# Fitting an antibody Fv to a KTSC domain protein

The site posed a problem of mixed chemistry: acidic side chains, which are costly to bury without a partner, lay among basic and hydrophobic ones on helix and loop. The target was a KTSC domain-containing protein from Neobacillus.

Target: MRYEIVDIKNKETKVNIRCRDSKEQVFLKISLSPNTLECTDKFIPDSLQRFLELNHDSIQRYLNHLNDIQNDTKTCAG

Starting Fv: VH: EVQLVESGGGLVQPGGSLRLSCAASGFTFSDSRMTWVRQAPGKGLEWVSVIYPDGNTYYADSVKGRFTISRHNSKNTLFLQMNSLRAEDTAVYYCARLRFLRRMDVWGQGTTVTVSS VL: DIQMTQSPSSLSASVGDRVTITCRASQSISSWLNWYQQKPGKAPKLLIFAASRLETGAPSRFSGSGSGTDFTLTISSLQPEDFATYYCQQTYDYSSITFGQGTKLEIK

All structures and binding outcomes were computational estimates, and none was measured. Numbering is sequential along each chain. Binder residues are marked VH or VL, and all others belong to the target. Each variant was made from, and compared with, the best design so far, called the baseline.

## 1. VH Pro53, VL Trp32, VL Ser95

The first variant changed VH proline 53 to arginine, VL tryptophan 32 to phenylalanine and VL serine 95 to threonine. The proline had touched Asp46, the tryptophan Glu53, and the serine nothing consistently. The result was likely a better binder and became the baseline.

The arginine formed a salt bridge and a backbone hydrogen bond with Asp46, and bonded to the Ile44 backbone. The phenylalanine reached Glu53 and Leu54, and VL Ser31 gained a hydrogen bond to Asp57. These gains may have outweighed lost salt bridges from VH Arg33 to Asp46 and VH Asp54 to Arg50, though no substitution was isolated.

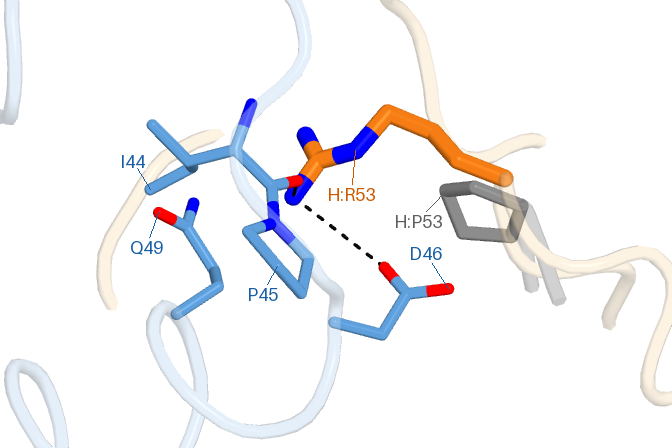
VH proline 53 (gray) to arginine (orange), with target Ile44, Pro45, Asp46 and Gln49 in blue. Dashes in these pictures mark polar contacts in a single prediction; some don't hold up in repeat predictions, and the text doesn't count them.

## 2. VH Asp54, VL Arg53

VH aspartate 54 to glycine accompanied VL arginine 53 to tryptophan. The aspartate had contacted Asp46, and the arginine had hydrogen-bonded to Asn35, Thr36 and His56. The computed call was binding sharply down. No reliable complex emerged; added loop flexibility or tryptophan's bulk could have been responsible.

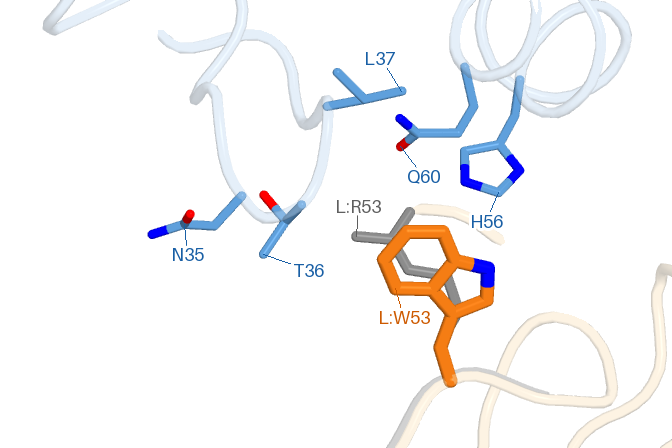
VL arginine 53 to tryptophan, overlaid on the earlier pose near Asn35, Thr36 and His56.

## 3. VH Arg102

VH arginine 102 to threonine replaced a salt-bridge partner of Glu53. With this substitution, affinity was expected to fall steeply. The binding mode became uncertain, probably because threonine lacked both charge and reach.

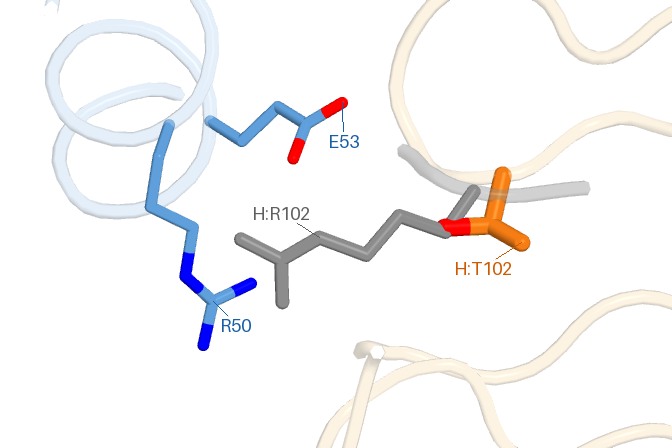
VH arginine 102 to threonine, beside Arg50 and Glu53.

## 4. VH Leu101

VH leucine 101 to threonine altered a residue lying against Glu53 and His56, its backbone bonded to Glu53. This was likely a far poorer binder. It had no dependable placement, suggesting that backbone bonding alone was insufficient.

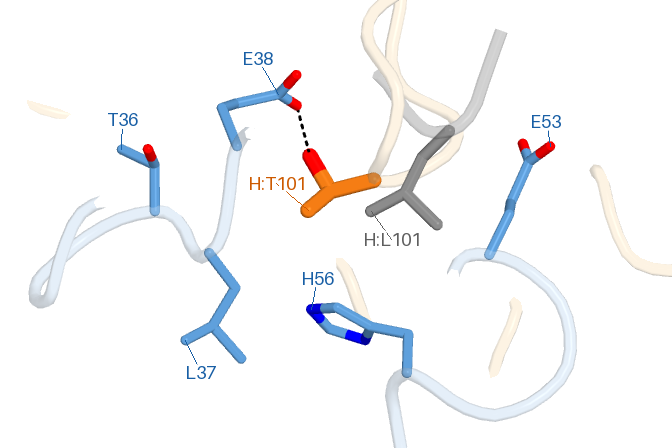
VH leucine 101 to threonine, near Glu53 and His56.

## 5. VH Arg33, Tyr52, Asp54

This variant combined VH arginine 33 to lysine, VH tyrosine 52 to proline and VH aspartate 54 to glutamate. The arginine had touched Gln49 and paired with Glu53; the tyrosine had grazed Asp46, which the aspartate also contacted. Predicted binding was far down. Docking was unresolved despite conserved charges, perhaps because proline distorted the loop.

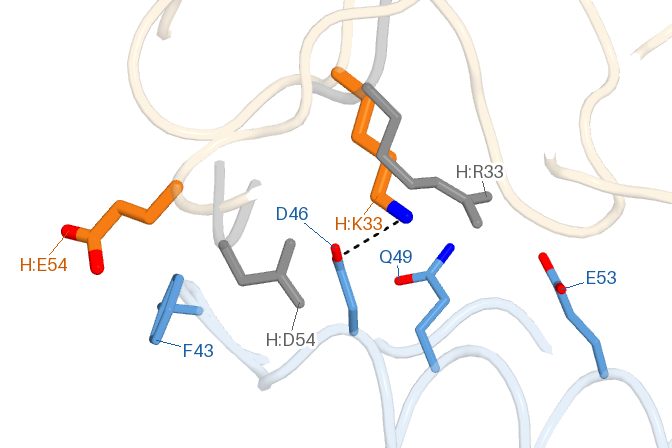
VH arginine 33 to lysine and VH aspartate 54 to glutamate, near Asp46, Gln49 and Glu53.

## 6. VL Arg53

VL arginine 53 to asparagine shortened the side chain that bonded to His56 and the Asn35 and Thr36 backbones. With asparagine there, affinity was expected to rise, and the variant became the baseline. The new residue made no lasting target contact, so contacts did not explain the gain.

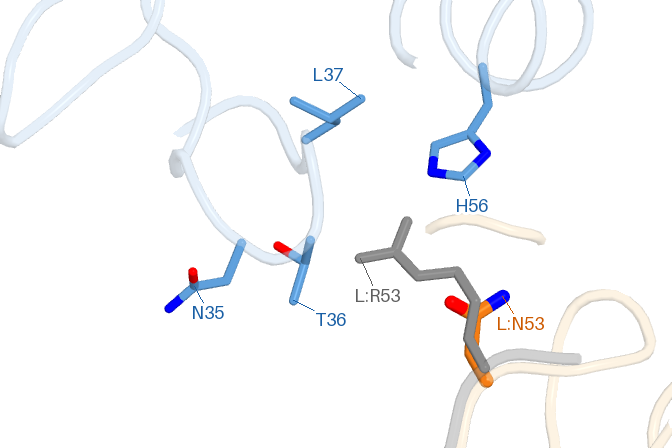
VL arginine 53 to asparagine, with Asn35, Thr36 and His56.

## 7. VL Ser96

VL serine 96 to glycine changed a residue without a regular target partner. It likely made a poorer binder. Glycine found no partner either, and may simply have loosened the loop.

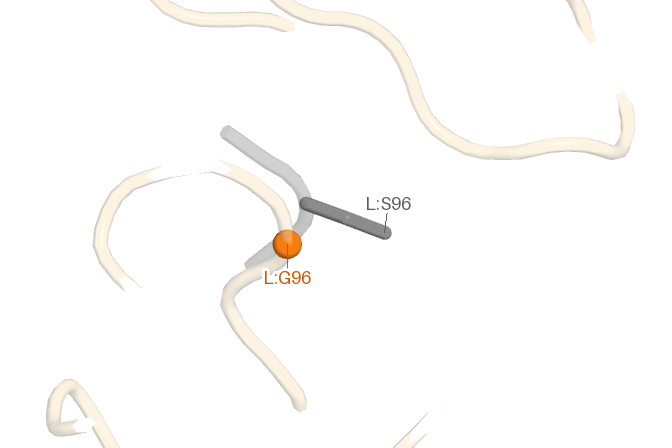
VL serine 96 to glycine, with no target residue close enough to draw.

## 8. VH Asp54, VH Phe100, VL Ser31

VH aspartate 54 to histidine came with VH phenylalanine 100 to arginine and VL serine 31 to phenylalanine. The aspartate had contacted Asp46 and the serine Asp57, while the original ring sat among Leu37, Glu38, Leu52, Glu53 and His56. The prediction put binding steeply down. No credible complex formed; placing a charge beside leucines was one possible cause.

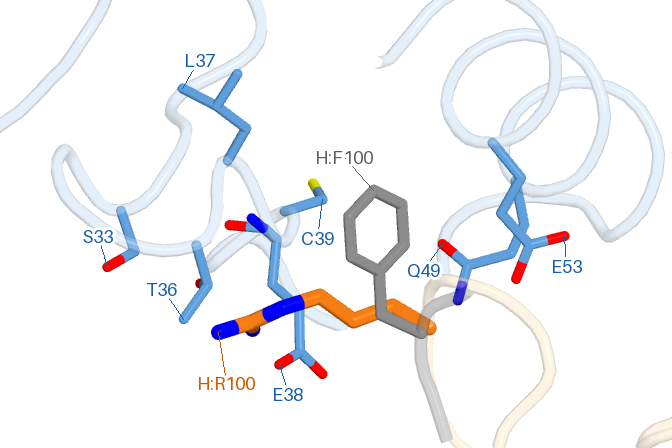
VH phenylalanine 100 to arginine, overlaid on the earlier pose near Leu37, Glu38 and Glu53.

## 9. VH Asp31, Arg33, Phe100

The substitutions were VH aspartate 31 to leucine, VH arginine 33 to asparagine and VH phenylalanine 100 to leucine. The old residues' partners included Phe43, Glu53 and Leu37, respectively. Carrying all three, the Fv was expected to lose much affinity. Its position was uncertain, possibly from losing both a salt bridge and aromatic packing.

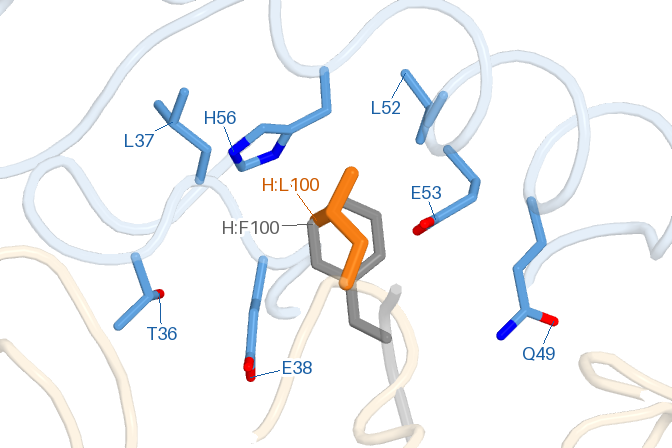
VH phenylalanine 100 to leucine, among Leu37, Leu52 and His56.

## 10. VH Asp31, VH Arg99, VL Phe32

VH aspartate 31 to threonine, VH arginine 99 to tyrosine and VL phenylalanine 32 to aspartate came together. The originals had, in order, touched Phe43, paired with Glu38, and covered Glu53 and Leu54. This was likely a much poorer binder, with no settled geometry. Removing a cation and adding an anion near glutamates plausibly contributed.

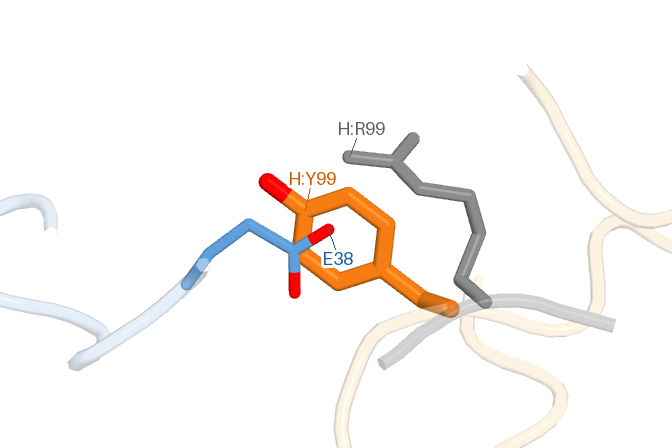
VH arginine 99 to tyrosine, beside Glu38.

## 11. VH Arg53

VH arginine 53 to leucine replaced a salt-bridge partner of Asp46. Computed binding went sharply down.

Leucine kept the backbone bond to Asp46 and touched Phe43, while VH Arg33 switched its salt bridge from Glu53 to Asp46. The modest new packing apparently did not repay the lost charge pairing.

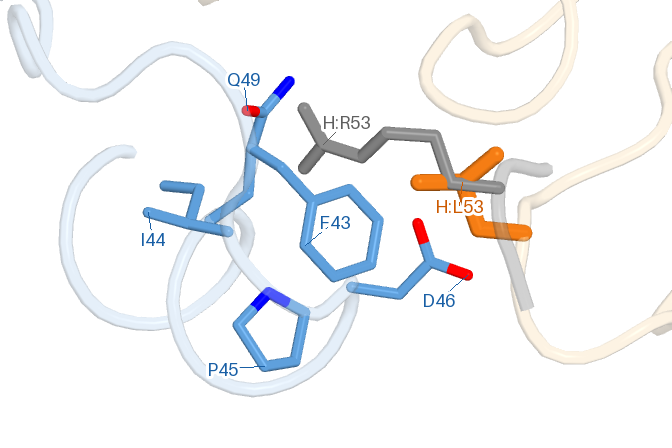
VH arginine 53 to leucine, near Phe43, Pro45 and Asp46.

## 12. VH Arg33, VH Arg53, VL Phe32

VH arginine 33 to asparagine joined VH arginine 53 to leucine and VL phenylalanine 32 to lysine. The arginines had paired with Glu53 and Asp46, respectively, and the ring had met Glu53 and Leu54. With these, affinity was predicted to fall heavily. Unlike leucine alone, the combination gave no trustworthy complex, perhaps because neither arginine remained to serve Asp46.

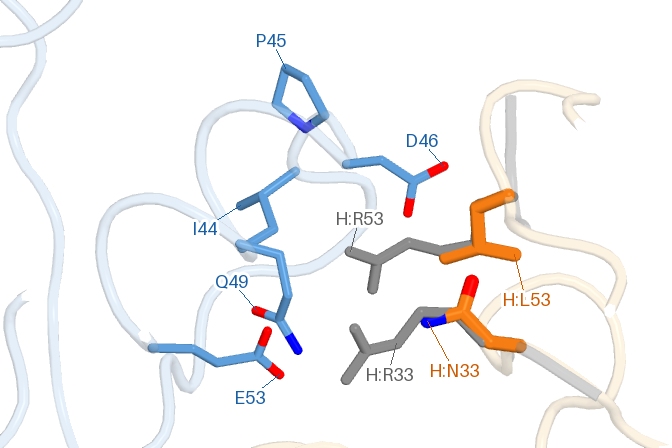
VH arginine 53 to leucine and VH arginine 33 to asparagine, overlaid on the earlier pose near Asp46 and Glu53.

## 13. VH Leu101

VH leucine 101 to asparagine changed the side chain against Glu53 and His56 to a polar one of similar size. It likely made a far poorer binder. No clear arrangement emerged, suggesting that size could not replace nonpolar surface.

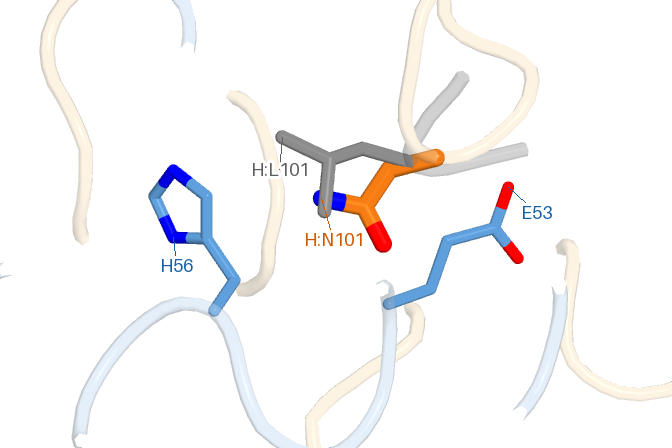
VH leucine 101 to asparagine, beside Glu53 and His56.

## 14. VH Phe100

VH phenylalanine 100 to asparagine exchanged the ring nestled among Leu37, Leu52 and their neighbours. The modelled call was binding far down. The complex was poorly defined, probably because a small amide could not fill that partly hydrophobic space.

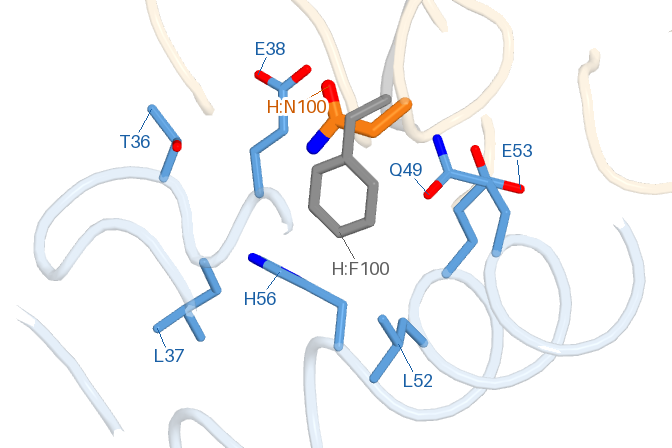
VH phenylalanine 100 to asparagine, overlaid on the earlier pose near Leu37, Leu52 and His56.

## 15. VH Arg99, Leu101

VH arginine 99 to histidine accompanied VH leucine 101 to tryptophan. The arginine had paired with Glu38, and the leucine had touched Glu53 and His56. With both, affinity was expected to drop greatly. Placement was unreliable; histidine's usual neutrality or crowding by tryptophan could explain it.

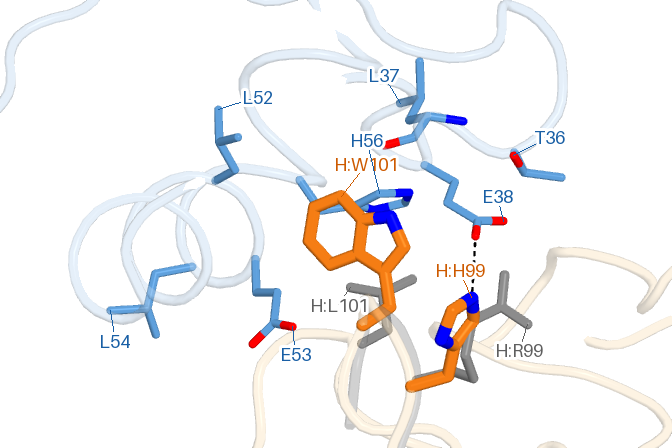
VH leucine 101 to tryptophan and VH arginine 99 to histidine, near Glu38, Glu53 and His56.

## 16. VH Arg53, VL Ile97

VH arginine 53 to tyrosine was paired with VL isoleucine 97 to phenylalanine. The arginine had bridged to Asp46, whereas the isoleucine had no persistent contact. This was likely a better binder and became the baseline.

Tyrosine lay across Phe43, Ile44 and Pro45 and kept the backbone bond to Asp46. VH Arg33 moved from Glu53 to Asp46, as it had with leucine, but also bonded to the Ile44 backbone, while VH Asp54 gained a bond to the Asp46 backbone. Broader packing and these bonds may have repaid the lost charge. The new phenylalanine had no regular target partner but could have helped indirectly.

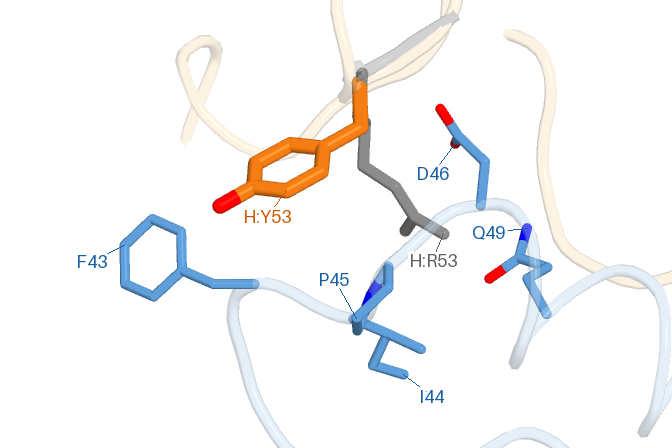
VH arginine 53 to tyrosine, with Phe43, Ile44, Pro45 and Asp46.

## 17. VH Thr28, Tyr53, Phe100

This variant carried VH threonine 28 to tyrosine, VH tyrosine 53 to tryptophan and VH phenylalanine 100 to tyrosine. The originals had touched Phe43, the Phe43 to Pro45 stretch, and the patch around Leu37 and Leu52, respectively. Predicted binding was down.

VH Tyr28 met Lys42 instead, and VH Trp53 lost Ile44. VH Tyr100 added hydrogen bonds to His56 and the Leu37 and Leu52 backbones. Reduced loop packing or the cost of burying a hydroxyl may have outweighed those bonds.

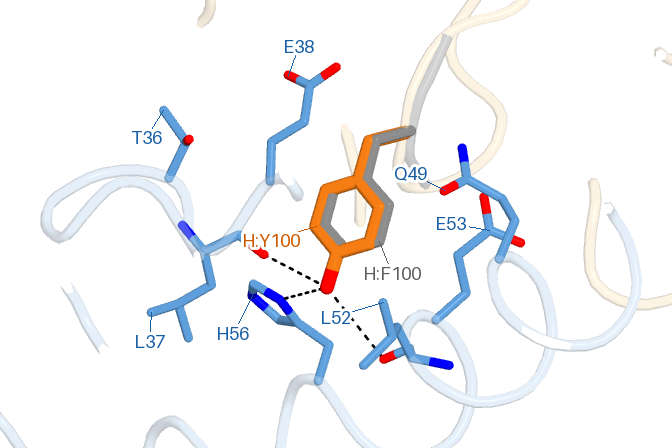
VH phenylalanine 100 to tyrosine, among Leu37, Leu52 and His56.

## 18. VH Arg102

VH arginine 102 to methionine replaced a cation paired with Glu53 by a long neutral chain. With methionine there, affinity was expected to fall sharply. As with threonine, no convincing complex remained, implying that length could not substitute for the salt bridge.

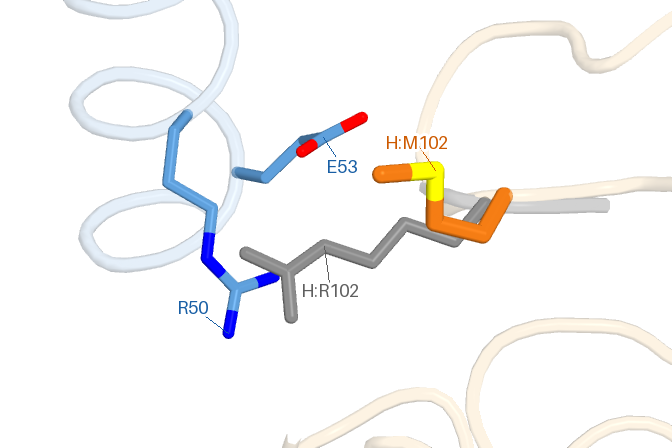
VH arginine 102 to methionine, beside Arg50 and Glu53.

## The resulting design

Variant 16 was the best overall: VH: EVQLVESGGGLVQPGGSLRLSCAASGFTFSDSRMTWVRQAPGKGLEWVSVIYYDGNTYYADSVKGRFTISRHNSKNTLFLQMNSLRAEDTAVYYCARLRFLRRMDVWGQGTTVTVSS VL: DIQMTQSPSSLSASVGDRVTITCRASQSISSFLNWYQQKPGKAPKLLIFAASNLETGAPSRFSGSGSGTDFTLTISSLQPEDFATYYCQQTYDYTSFTFGQGTKLEIK

It carried VH Tyr53 with VL Phe32, Asn53, Thr95 and Phe97. It was predicted to bind far better than the starting Fv, although confidence in its interface was moderate.

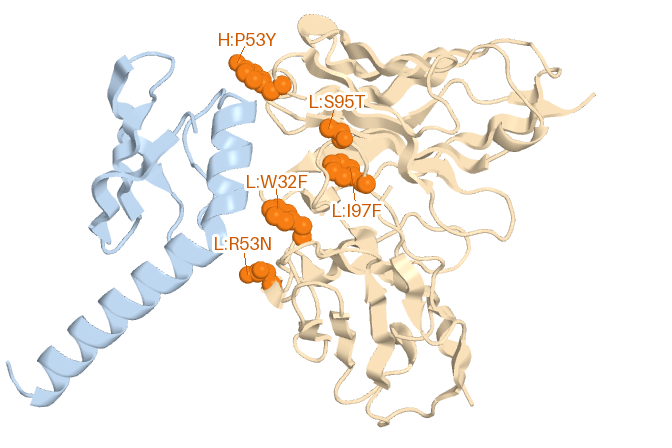
The final complex, with target pale blue, binder pale orange and side chains differing from the start as orange spheres.

The predictions favored a third VH loop combining positive charge with hydrophobic packing. Single substitutions supported an aromatic ring at VH 100 between Leu37 and Leu52, leucine at VH 101 against His56, and arginine at VH 102 facing Glu53. VH Arg99 and VH Arg103 paired with Glu38, though neither was tested alone.

Around Phe43 to Asp46, the favored design used VH Tyr53 for packing, VH Arg33 for charge pairing and VH Asp54 for hydrogen bonds, while VL Phe32 covered Glu53 and Leu54. Evidence for these came only from combined substitutions. At VL 53, asparagine was preferred to arginine despite losing contacts.

The predictions argued against small polar residues at VH 100 or 101, neutral ones at VH 102, leucine at VH 53 and glycine at VL 96.